# Antibody Fv variants against an ABM domain-containing protein

The starting design was an antibody Fv that lay across the helices of an ABM domain-containing protein from Leotiomycetes and reached a neighboring loop and strand. All structures and effects on binding described here were computed, and none was measured.

Target sequence: MSSEVHVVAIITPAPGKETRVRELLSGLADNVKKHETDVSKYQLFEQYDGQGGNVFVVEEIYKDKSTYDAHFKTEYFQKLGEIFPKEGVLAAPLDIKTIKPVGGFATR

Starting design: VH: EVTLKESGPALVKPTQTLTLTCTFSGFSLSTKNVAVGWIRQPPGKALEWLANIDWNDRKYYNPSLKNRLTISKDTSKNQVVLTMTNMDPVDTATYYCARSQGNYFGVWGQGTMVTVSS VL: DIQMTQSPSSLSASVGDRVTITCLASEDIDGKLAWYQQKPGKAPKLLIYAFLWLQSGVPSRFSGSGSGTDYTLTISSLQPEDFATYYCQQALRYPLTFGGGTKVEIK

In silico complex, binder last:
């Protein structure tokens, strides 16, 4: 039985803040790659077919629950919790879903 | 701008049924992932969640009160209605309606005080 | 049902103090936690959602932290307008439940 934690986060930028959100999320992803070696996936996607605005999606895979919990304690993640509301870059609360594989495949 | 306002009687007698209406503006309850909920607060006491109704018309009730509560919506009027049967003096409280997203209540009405007394 | 226990139930502090309020969930709530501020005679105001994210318009002196069952609201430098009662709420599943509240009073 896998102890991995799979996450999909959906981030809705405020109008006109898309470039800033991309910048901040790209920086987060870079920090995760550099500092959180037990995170096997942290991939940022940008929607291109939205009606009224595109969202960002982050696909995340953590080794286990403790790896997932540690992610939230990092200084760079905590800093985003300060930056996002201060700069008013989100149109809606972050939508974070913890999910599990139930079919299909990840790689060939 | 999103607003909500509660309306209903300020005084209800024991055993009567309370009907509260939440009238809101600045959003539609057909918007994905949006819900309206009811929360009450007895004087000097903590907040207690009562019920939610979501954009898919799914209804959720506090199980300690489930046989007493009914929640419904009228999308054309931008209203949500809460009915609570068999009122008792312990149900005296301020009743709030609030809009939620992800079960976080980001916008609240001002509240309406309901006193249950003979 | 998920029970939420806040501590302390009240505290006295001076302007400029660092204030910490704790919320314990009876089971792992996966960061699905909100903090609300309520002033006398007023409706609650959402401060923080998903345990760490500030709601728009909330001053940066407010911060949230925690994981699993243990969560903390911190006010880094208490201001006169911060004297209020604070509530946590779990958002993981129904029934939604609130903590008992923490009253922050002027010393």
């Amino acid at each position: 039985m896998s102890s991995e934690v799979h996450v999909v986060a959906i981030i809705t930028p405020a109008p006109g803040k898309e470039t800033r959100v991309r910048e901040l999320l790209s920086g987060l992803a870079d920090n995760v790659k550099k500092h959180e070696t037990d995170v096997s996936k942290y991939q940022l996607f940008e929607q291109y077919d939205g009606q009224g605005g595109n969202v960002f999606v982050v696909e995340e895979i953590y080794k286990d629950k403790s790896t997932y919990d540690a992610h939230f304690k990092t200084e760079y993640f905590q800093k985003l919790g300060e930056i996002f509301p201060k700069e008013g870059v989100l149109a809606a609360p972050l939508d974070i879903k913890t999910i599990k594989p139930v079919g299909g495949f990840a790689t060939r | 701008e999103v607003t909500l306002k509660e309306s209903g009687p300020a005084l209800v007698k024991p055993t009567q049924t309370l009907t509260l209406t939440c009238t809101f503006s600045g959003f539609s309850l057909s918007t994905k992932n949006v819900a309206v909920g009811w929360i009450r607060q007895p004087p000097g006491k903590a907040l207690e969640w009562l019920a939610n109704i979501d954009w898919n018309d799914r209804k959720y009730y506090n199980p300690s009160l489930k046989n007493r509560l009914t929640i419904s919506k009228d999308t054309s009027k931008n209203q949500v209605v809460l009915t609570m049967t068999n009122m008792d003096p312990v149900d005296t409280a301020t009743y709030y309606c609030a809009r939620s997203q992800g079960n976080y209540f980001g916008v609240w009405g001002q509240g309406t005080m309901v006193t249950v007394s003979s | 049902d998920i029970q939420m226990t806040q501590s302390p139930s009240s505290l006295s502090a001076s302007v400029g103090d660092r204030v910490t309020i704790t919320c314990l969930a009876s089971e792992d709530i996966d960061g699905k936690l909100a903090w609300y501020q309520q002033k006398p005679g007023k409706a609650p105001k959402l401060l923080i959602y998903a345990f760490l994210w500030l709601q728009s318009g909330v001053p940066s002196r407010f911060s949230g932290s925690g994981s699993g069952t243990d969560y903390t609201l911190t006010i880094s430098s208490l201001q006169p307008e911060d004297f209020a009662t604070y509530y946590c709420q779990q958002a993981l599943r129904y029934p939604l439940t609130f903590g008992g509240g923490t009253k922050v009073e002027i010393k």

Numbering is sequential along each chain. Binder residues carry the label VH or VL, and unlabeled residues belong to the target.

VL made most of the initial contacts. In CDR-L2, VL Phe51 rested on target Phe72, VL Leu52 on Phe72 and Phe77, and VL Leu54 on Pro85, while VL Trp53 sat among Phe77, Leu80, Gly81, Phe84 and Leu94. In CDR-L1, VL Asp28 formed a salt bridge with Lys65, and VL Asp30 hydrogen-bonded to Thr98. From the framework, VL Tyr49 met Pro93 and Leu94, and VL Ser67 met Asp69. CDR-H3 touched Pro93 through VH Gln101. Each step mutated the incumbent, the best design up to that point, and was compared with it.

Step 1. VL L52T came out behind in the prediction. The leucine had lain against the rings of target Phe72 and Phe77. Threonine is shorter and more polar and probably covered them less well, but the variant could not be placed reliably, so its contacts were unknown.

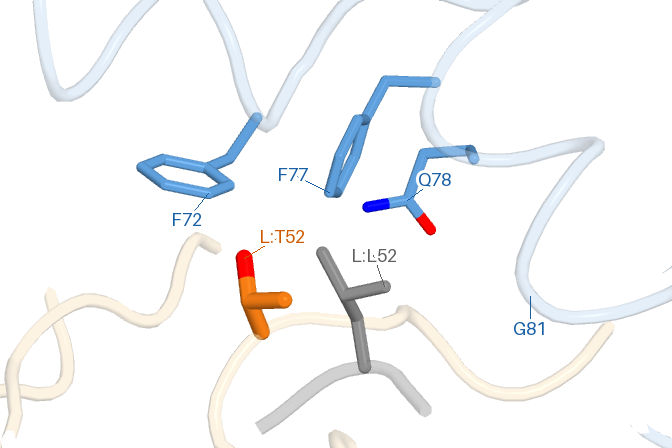
VL L52T near target Phe72, Phe77 and Gln78, with the old side chain in gray, the new one in orange and target residues in blue. Each close-up shows one of several predicted models, with close polar atoms joined by dashes; the text goes by what most predictions agree on, which may be fewer bonds.

Step 2. VL Y49H also fell behind the starting design. The tyrosine had packed against target Pro93 and Leu94, a nonpolar surface that may suit histidine's smaller, more polar ring less well. No dependable model of the complex was obtained to check this.

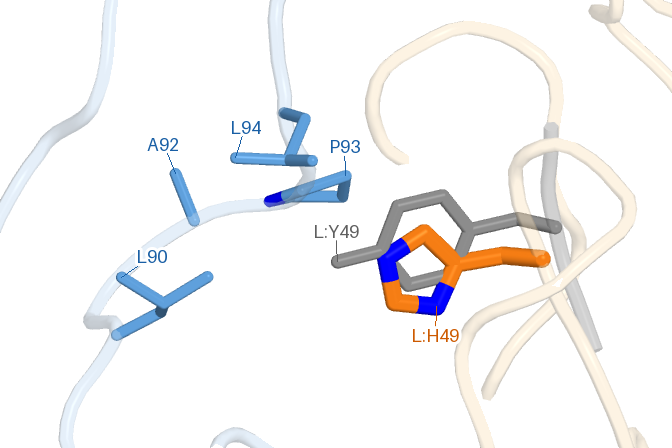
VL Y49H beside target Leu90, Ala92, Pro93 and Leu94.

Step 3. With VL F51Y, the design came out behind, and the start remained the incumbent. The phenylalanine had contacted target Phe72. An added hydroxyl can be costly to bury without a partner, although the variant's uncertain placement left that explanation tentative.

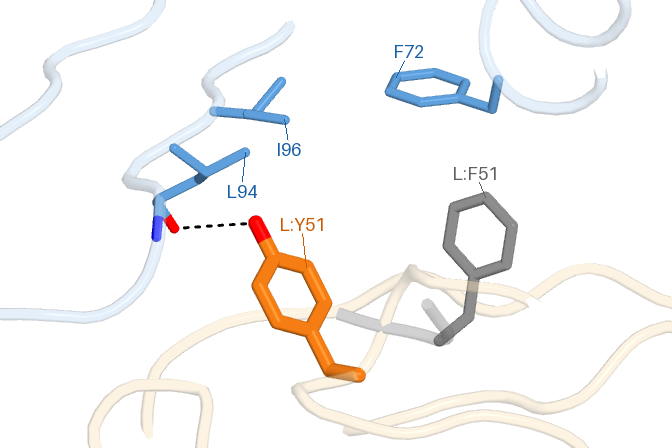
VL F51Y with target Phe72, Leu94 and Ile96.

Step 4. VH G102L came out far ahead in the prediction and became the incumbent. Glycine had made no consistent contact, whereas leucine reached target Pro93 and Asp95, and VH Tyr104 now settled against Pro93 too. The gain plausibly came from filling vacant space and enclosing more of the proline's nonpolar ring.

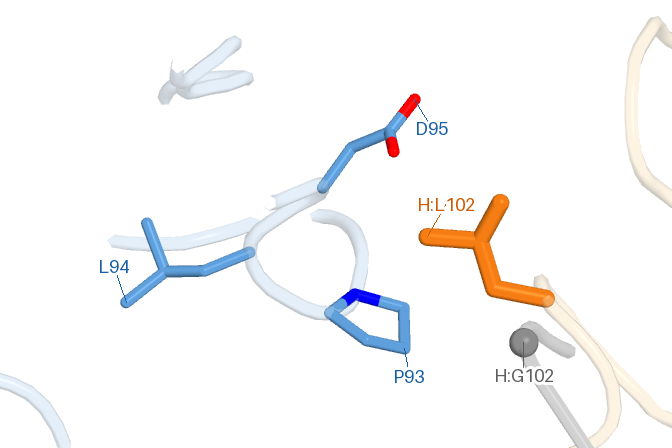
VH G102L beside target Pro93, Leu94 and Asp95.

Step 5. VL L54Q finished about level with the incumbent and was not kept. Glutamine leaned on target Pro85 as leucine had, suggesting that this contact did not require a fully hydrophobic side chain.

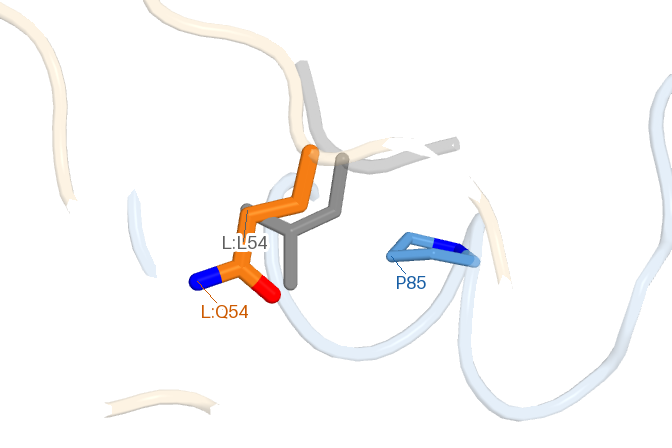
VL L54Q next to target Pro85.

Step 6. VH Q101I/VL G31Y came out ahead, and both mutations were carried forward. VH Gln101 had touched target Ala92 and Pro93 in the incumbent, and isoleucine retained only Pro93. Where VL Gly31 had lacked a stable contact, tyrosine lay against Tyr68, Asp69 and Phe72 and hydrogen-bonded to Asp69. Nearby, VL Asp30 exchanged its packing against Thr98 for packing and a hydrogen bond with Tyr68. VL Tyr49 lost a hydrogen bond to the Leu94 backbone, and VL Leu52 left Phe72. A ring bearing a hydroxyl seemed well matched to this aromatic and acidic patch, but the paired change could not assign credit to either mutation.

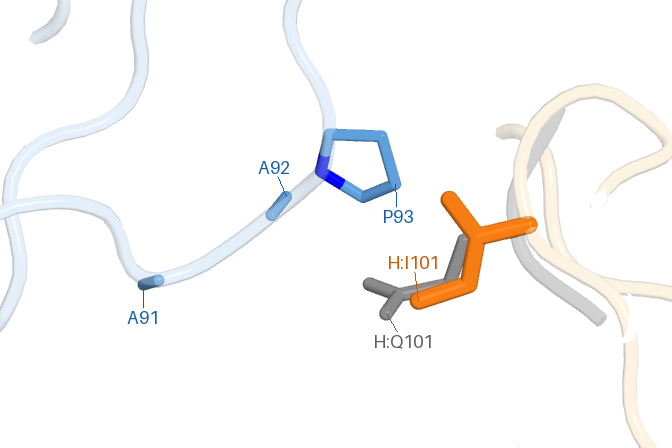
VH Q101I with target Ala91, Ala92 and Pro93.

Step 7. VH I101Q/VL W53Q left the prediction essentially unchanged, and the incumbent stood. VH Gln101 still met target Pro93. VL Gln53 kept Gly81, Phe84 and Leu94 but gave up the tryptophan's contacts with Phe77 and Leu80. Meanwhile, VL Leu52 reached Gln78, and the VL Leu54 backbone hydrogen-bonded to that of Gly81. These gains may have offset the lost hydrophobic packing.

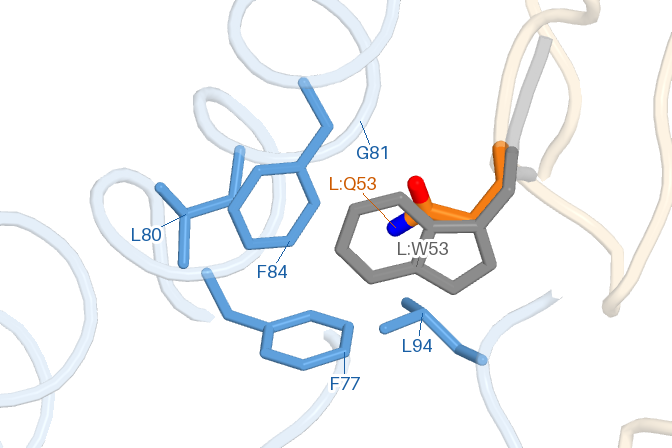
VL W53Q among target Phe77, Leu80, Gly81, Phe84 and Leu94.

Step 8. VL F51L/W53F came out about even and was set aside. VL Leu51 preserved the contact with target Phe72, and VL Phe53 touched every residue the tryptophan had. The contact of VL Leu52 with Gln78 and the backbone bond between VL Leu54 and Gly81 appeared again. Taken alone, the result could mean either neutral mutations or opposing effects.

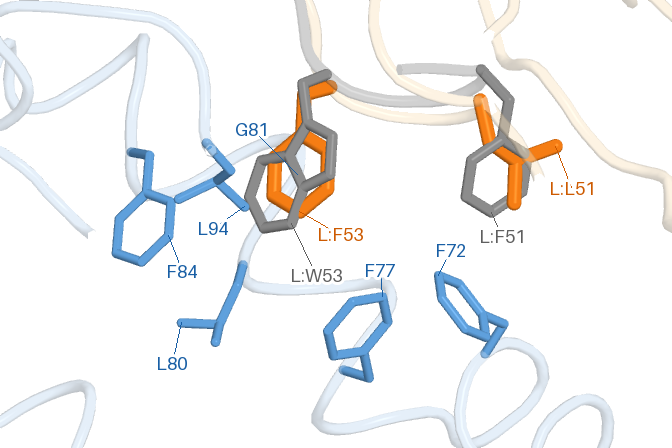
VL F51L/W53F with target Phe72, Phe77, Leu80, Phe84 and Leu94.

Step 9. VL W53F alone moved ahead in the prediction and became the incumbent. Phenylalanine retained target Phe77, Leu80, Gly81, Phe84 and Leu94, while VL Leu52 gained Gln78 and VL Leu54 gained the backbone bond to Gly81. The smaller ring probably let CDR-L2 settle against the helix without sacrificing the packing that glutamine had lost. Since step 8 differed only by VL F51L, that mutation had evidently canceled the benefit, perhaps because Phe72 preferred an aromatic partner.

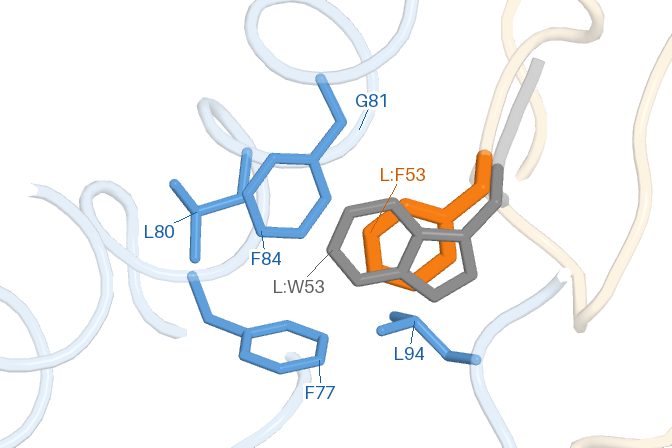
VL W53F among target Phe77, Leu80, Gly81, Phe84 and Leu94.

Step 10. VH I101D made no appreciable difference to the prediction and was not adopted. Aspartate touched target Pro93 as isoleucine had. Tolerance of so different a residue suggested that hydrophobicity mattered little here, and hinted that VL Tyr31 had contributed more in step 6.

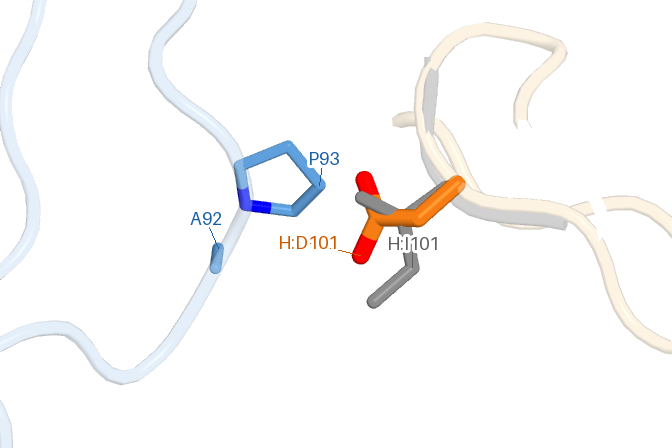
VH I101D beside target Ala92 and Pro93.

Step 11. VL S56M ran level with the incumbent, which was retained. Serine had only grazed target Pro85, and methionine merely brushed Pro85 and Gly88. The position was probably too peripheral for the longer side chain to bury much surface.

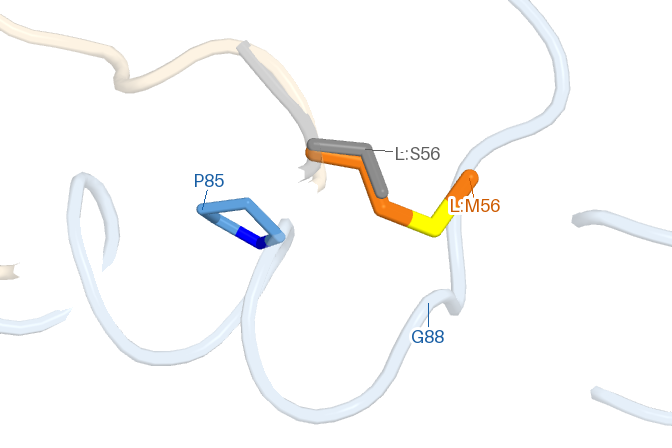
VL S56M near target Pro85 and Gly88.

Step 12. VH L102R came out far behind in the prediction. Arginine stayed against target Asp95 and formed a salt bridge with it, but lost the leucine's contact with Pro93. Charged groups must shed water to pair, and the new bridge apparently could not repay both that cost and the lost nonpolar packing.

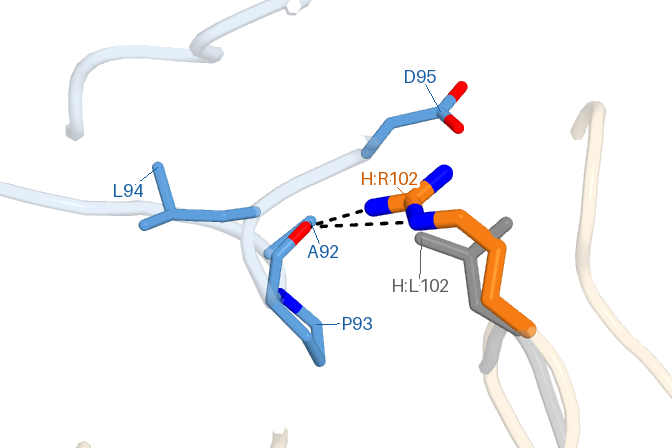
VH L102R with target Ala92, Pro93, Leu94 and Asp95.

Step 13. VH I101W put the design behind the incumbent. Tryptophan kept target Pro93 and added Ala92, but VH Leu102 lost its hold on Pro93. The bulky ring seemed to have gained its own contact at the expense of a more useful one next door.

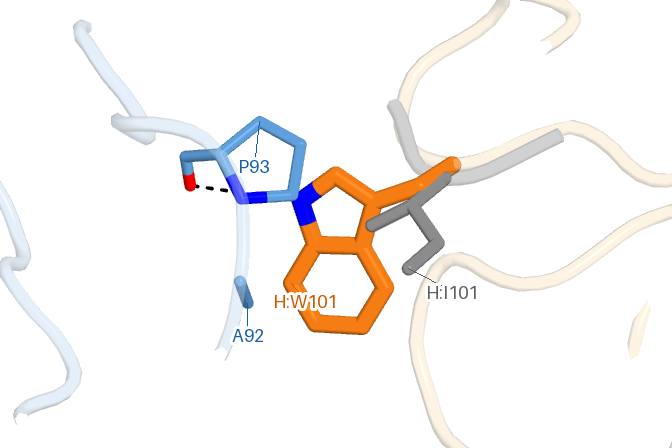
VH I101W next to target Ala92 and Pro93.

Step 14. The prediction placed VL F53Y behind. Tyrosine met the same target residues as phenylalanine, namely Phe77, Leu80, Gly81, Phe84 and Leu94, so the contacts did not explain the loss. Possibly the rigid ring held its hydroxyl in nonpolar surroundings, which the flexible glutamine of step 7 could partly avoid.

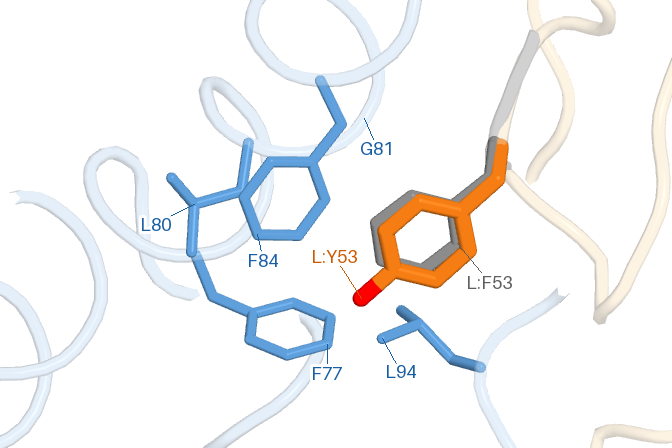
VL F53Y among target Phe77, Leu80, Gly81, Phe84 and Leu94.

Step 15. VH I101F/VL D28W came out behind. VH Phe101 added target Ala92 to the existing Pro93 contact, while VL Trp28 replaced the salt bridge to Lys65 with packing against Lys65 and Tyr68. VH Leu102 and VH Tyr104 both lost Pro93, and VL Tyr31 no longer packed against Asp69. Crowding like that inferred in step 13, the missing charge pair, or both could have been responsible.

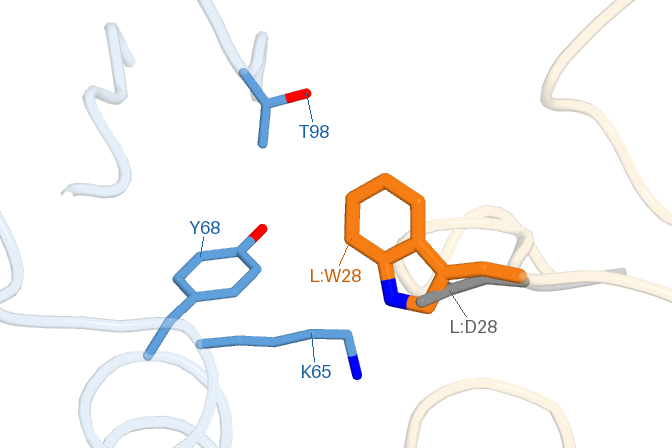
VL D28W with target Lys65, Tyr68 and Thr98.

Step 16. VH L102Y finished behind in the prediction. Tyrosine kept the leucine's contacts with target Pro93 and Asp95 and added Leu94, so no lost contact accounted for the result. A compact aliphatic side chain may simply have fitted better than a long, flat ring.

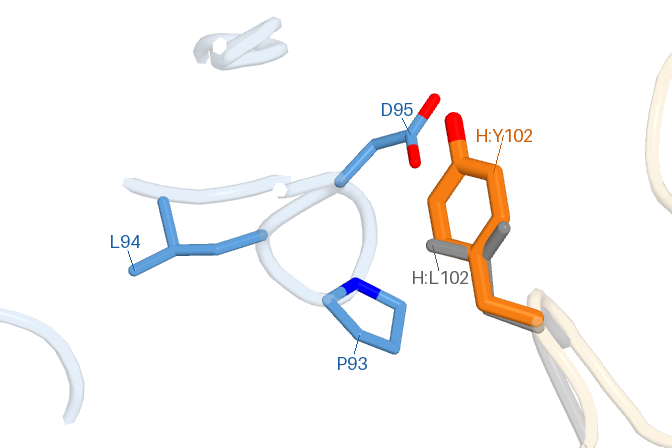
VH L102Y beside target Pro93, Leu94 and Asp95.

Step 17. VL L54P came out about level and was not kept. Proline, which has no backbone amide hydrogen, lost the hydrogen bond to target Gly81 but packed against that residue and still met Pro85. Either the new packing compensated or the bond had been worth little by itself.

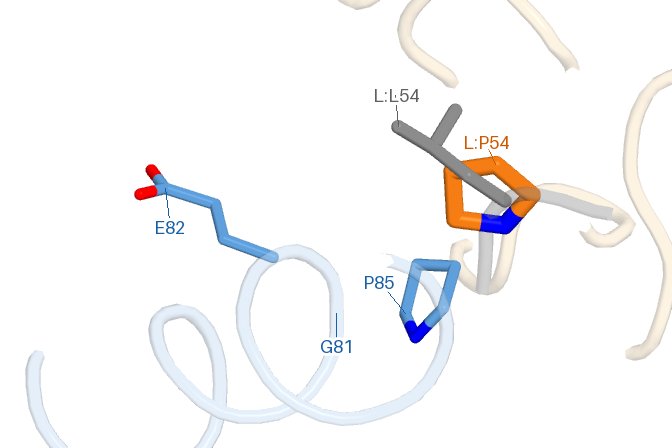
VL L54P near target Gly81, Glu82 and Pro85.

The best design overall was the incumbent from step 9, carrying VH Q101I/G102L and VL G31Y/W53F. It came out far ahead of the start in the prediction, and its interface was modeled with confidence.

Final design: VH: EVTLKESGPALVKPTQTLTLTCTFSGFSLSTKNVAVGWIRQPPGKALEWLANIDWNDRKYYNPSLKNRLTISKDTSKNQVVLTMTNMDPVDTATYYCARSILNYFGVWGQGTMVTVSS VL: DIQMTQSPSSLSASVGDRVTITCLASEDIDYKLAWYQQKPGKAPKLLIYAFLFLQSGVPSRFSGSGSGTDYTLTISSLQPEDFATYYCQQALRYPLTFGGGTKVEIK

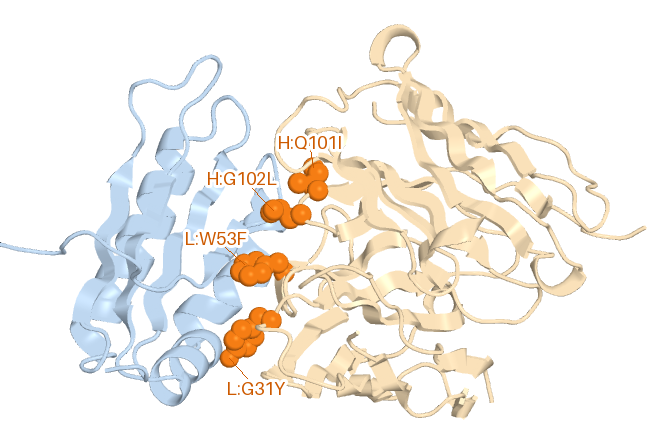
The final complex, with the target in pale blue, the binder in pale orange and the side chains that differ from the start as orange spheres.

Against the target's helices, the predictions favored closely fitted nonpolar side chains: phenylalanine at VL 53 among Phe77, Leu80, Phe84 and the nearby loop residue Leu94, phenylalanine at VL 51 against Phe72, and leucine at VL 52 against Phe77. Around Pro93 they favored leucine at VH 102, accompanied by VH Tyr104 and VL Tyr49. CDR-L1 supplied the polar complement in the best design. VL Tyr31 combined aromatic packing with a hydrogen bond to Asp69, VL Asp28 paired with Lys65, VL Asp30 hydrogen-bonded to Tyr68 and Thr98, and VL Lys32 bonded to the Ile96 backbone.

The predictions tolerated the substitutions tried at VL 54 and VL 56, and the nonaromatic ones at VH 101. They disfavored an added hydroxyl at VL 51 or VL 53, smaller polar residues at VL 49 or VL 52, and tyrosine or especially arginine at VH 102. Variants with a large ring at VH 101 also fell behind. Overall, they favored keeping VH Leu102 against Pro93 over gaining a salt bridge or extra contacts beside it.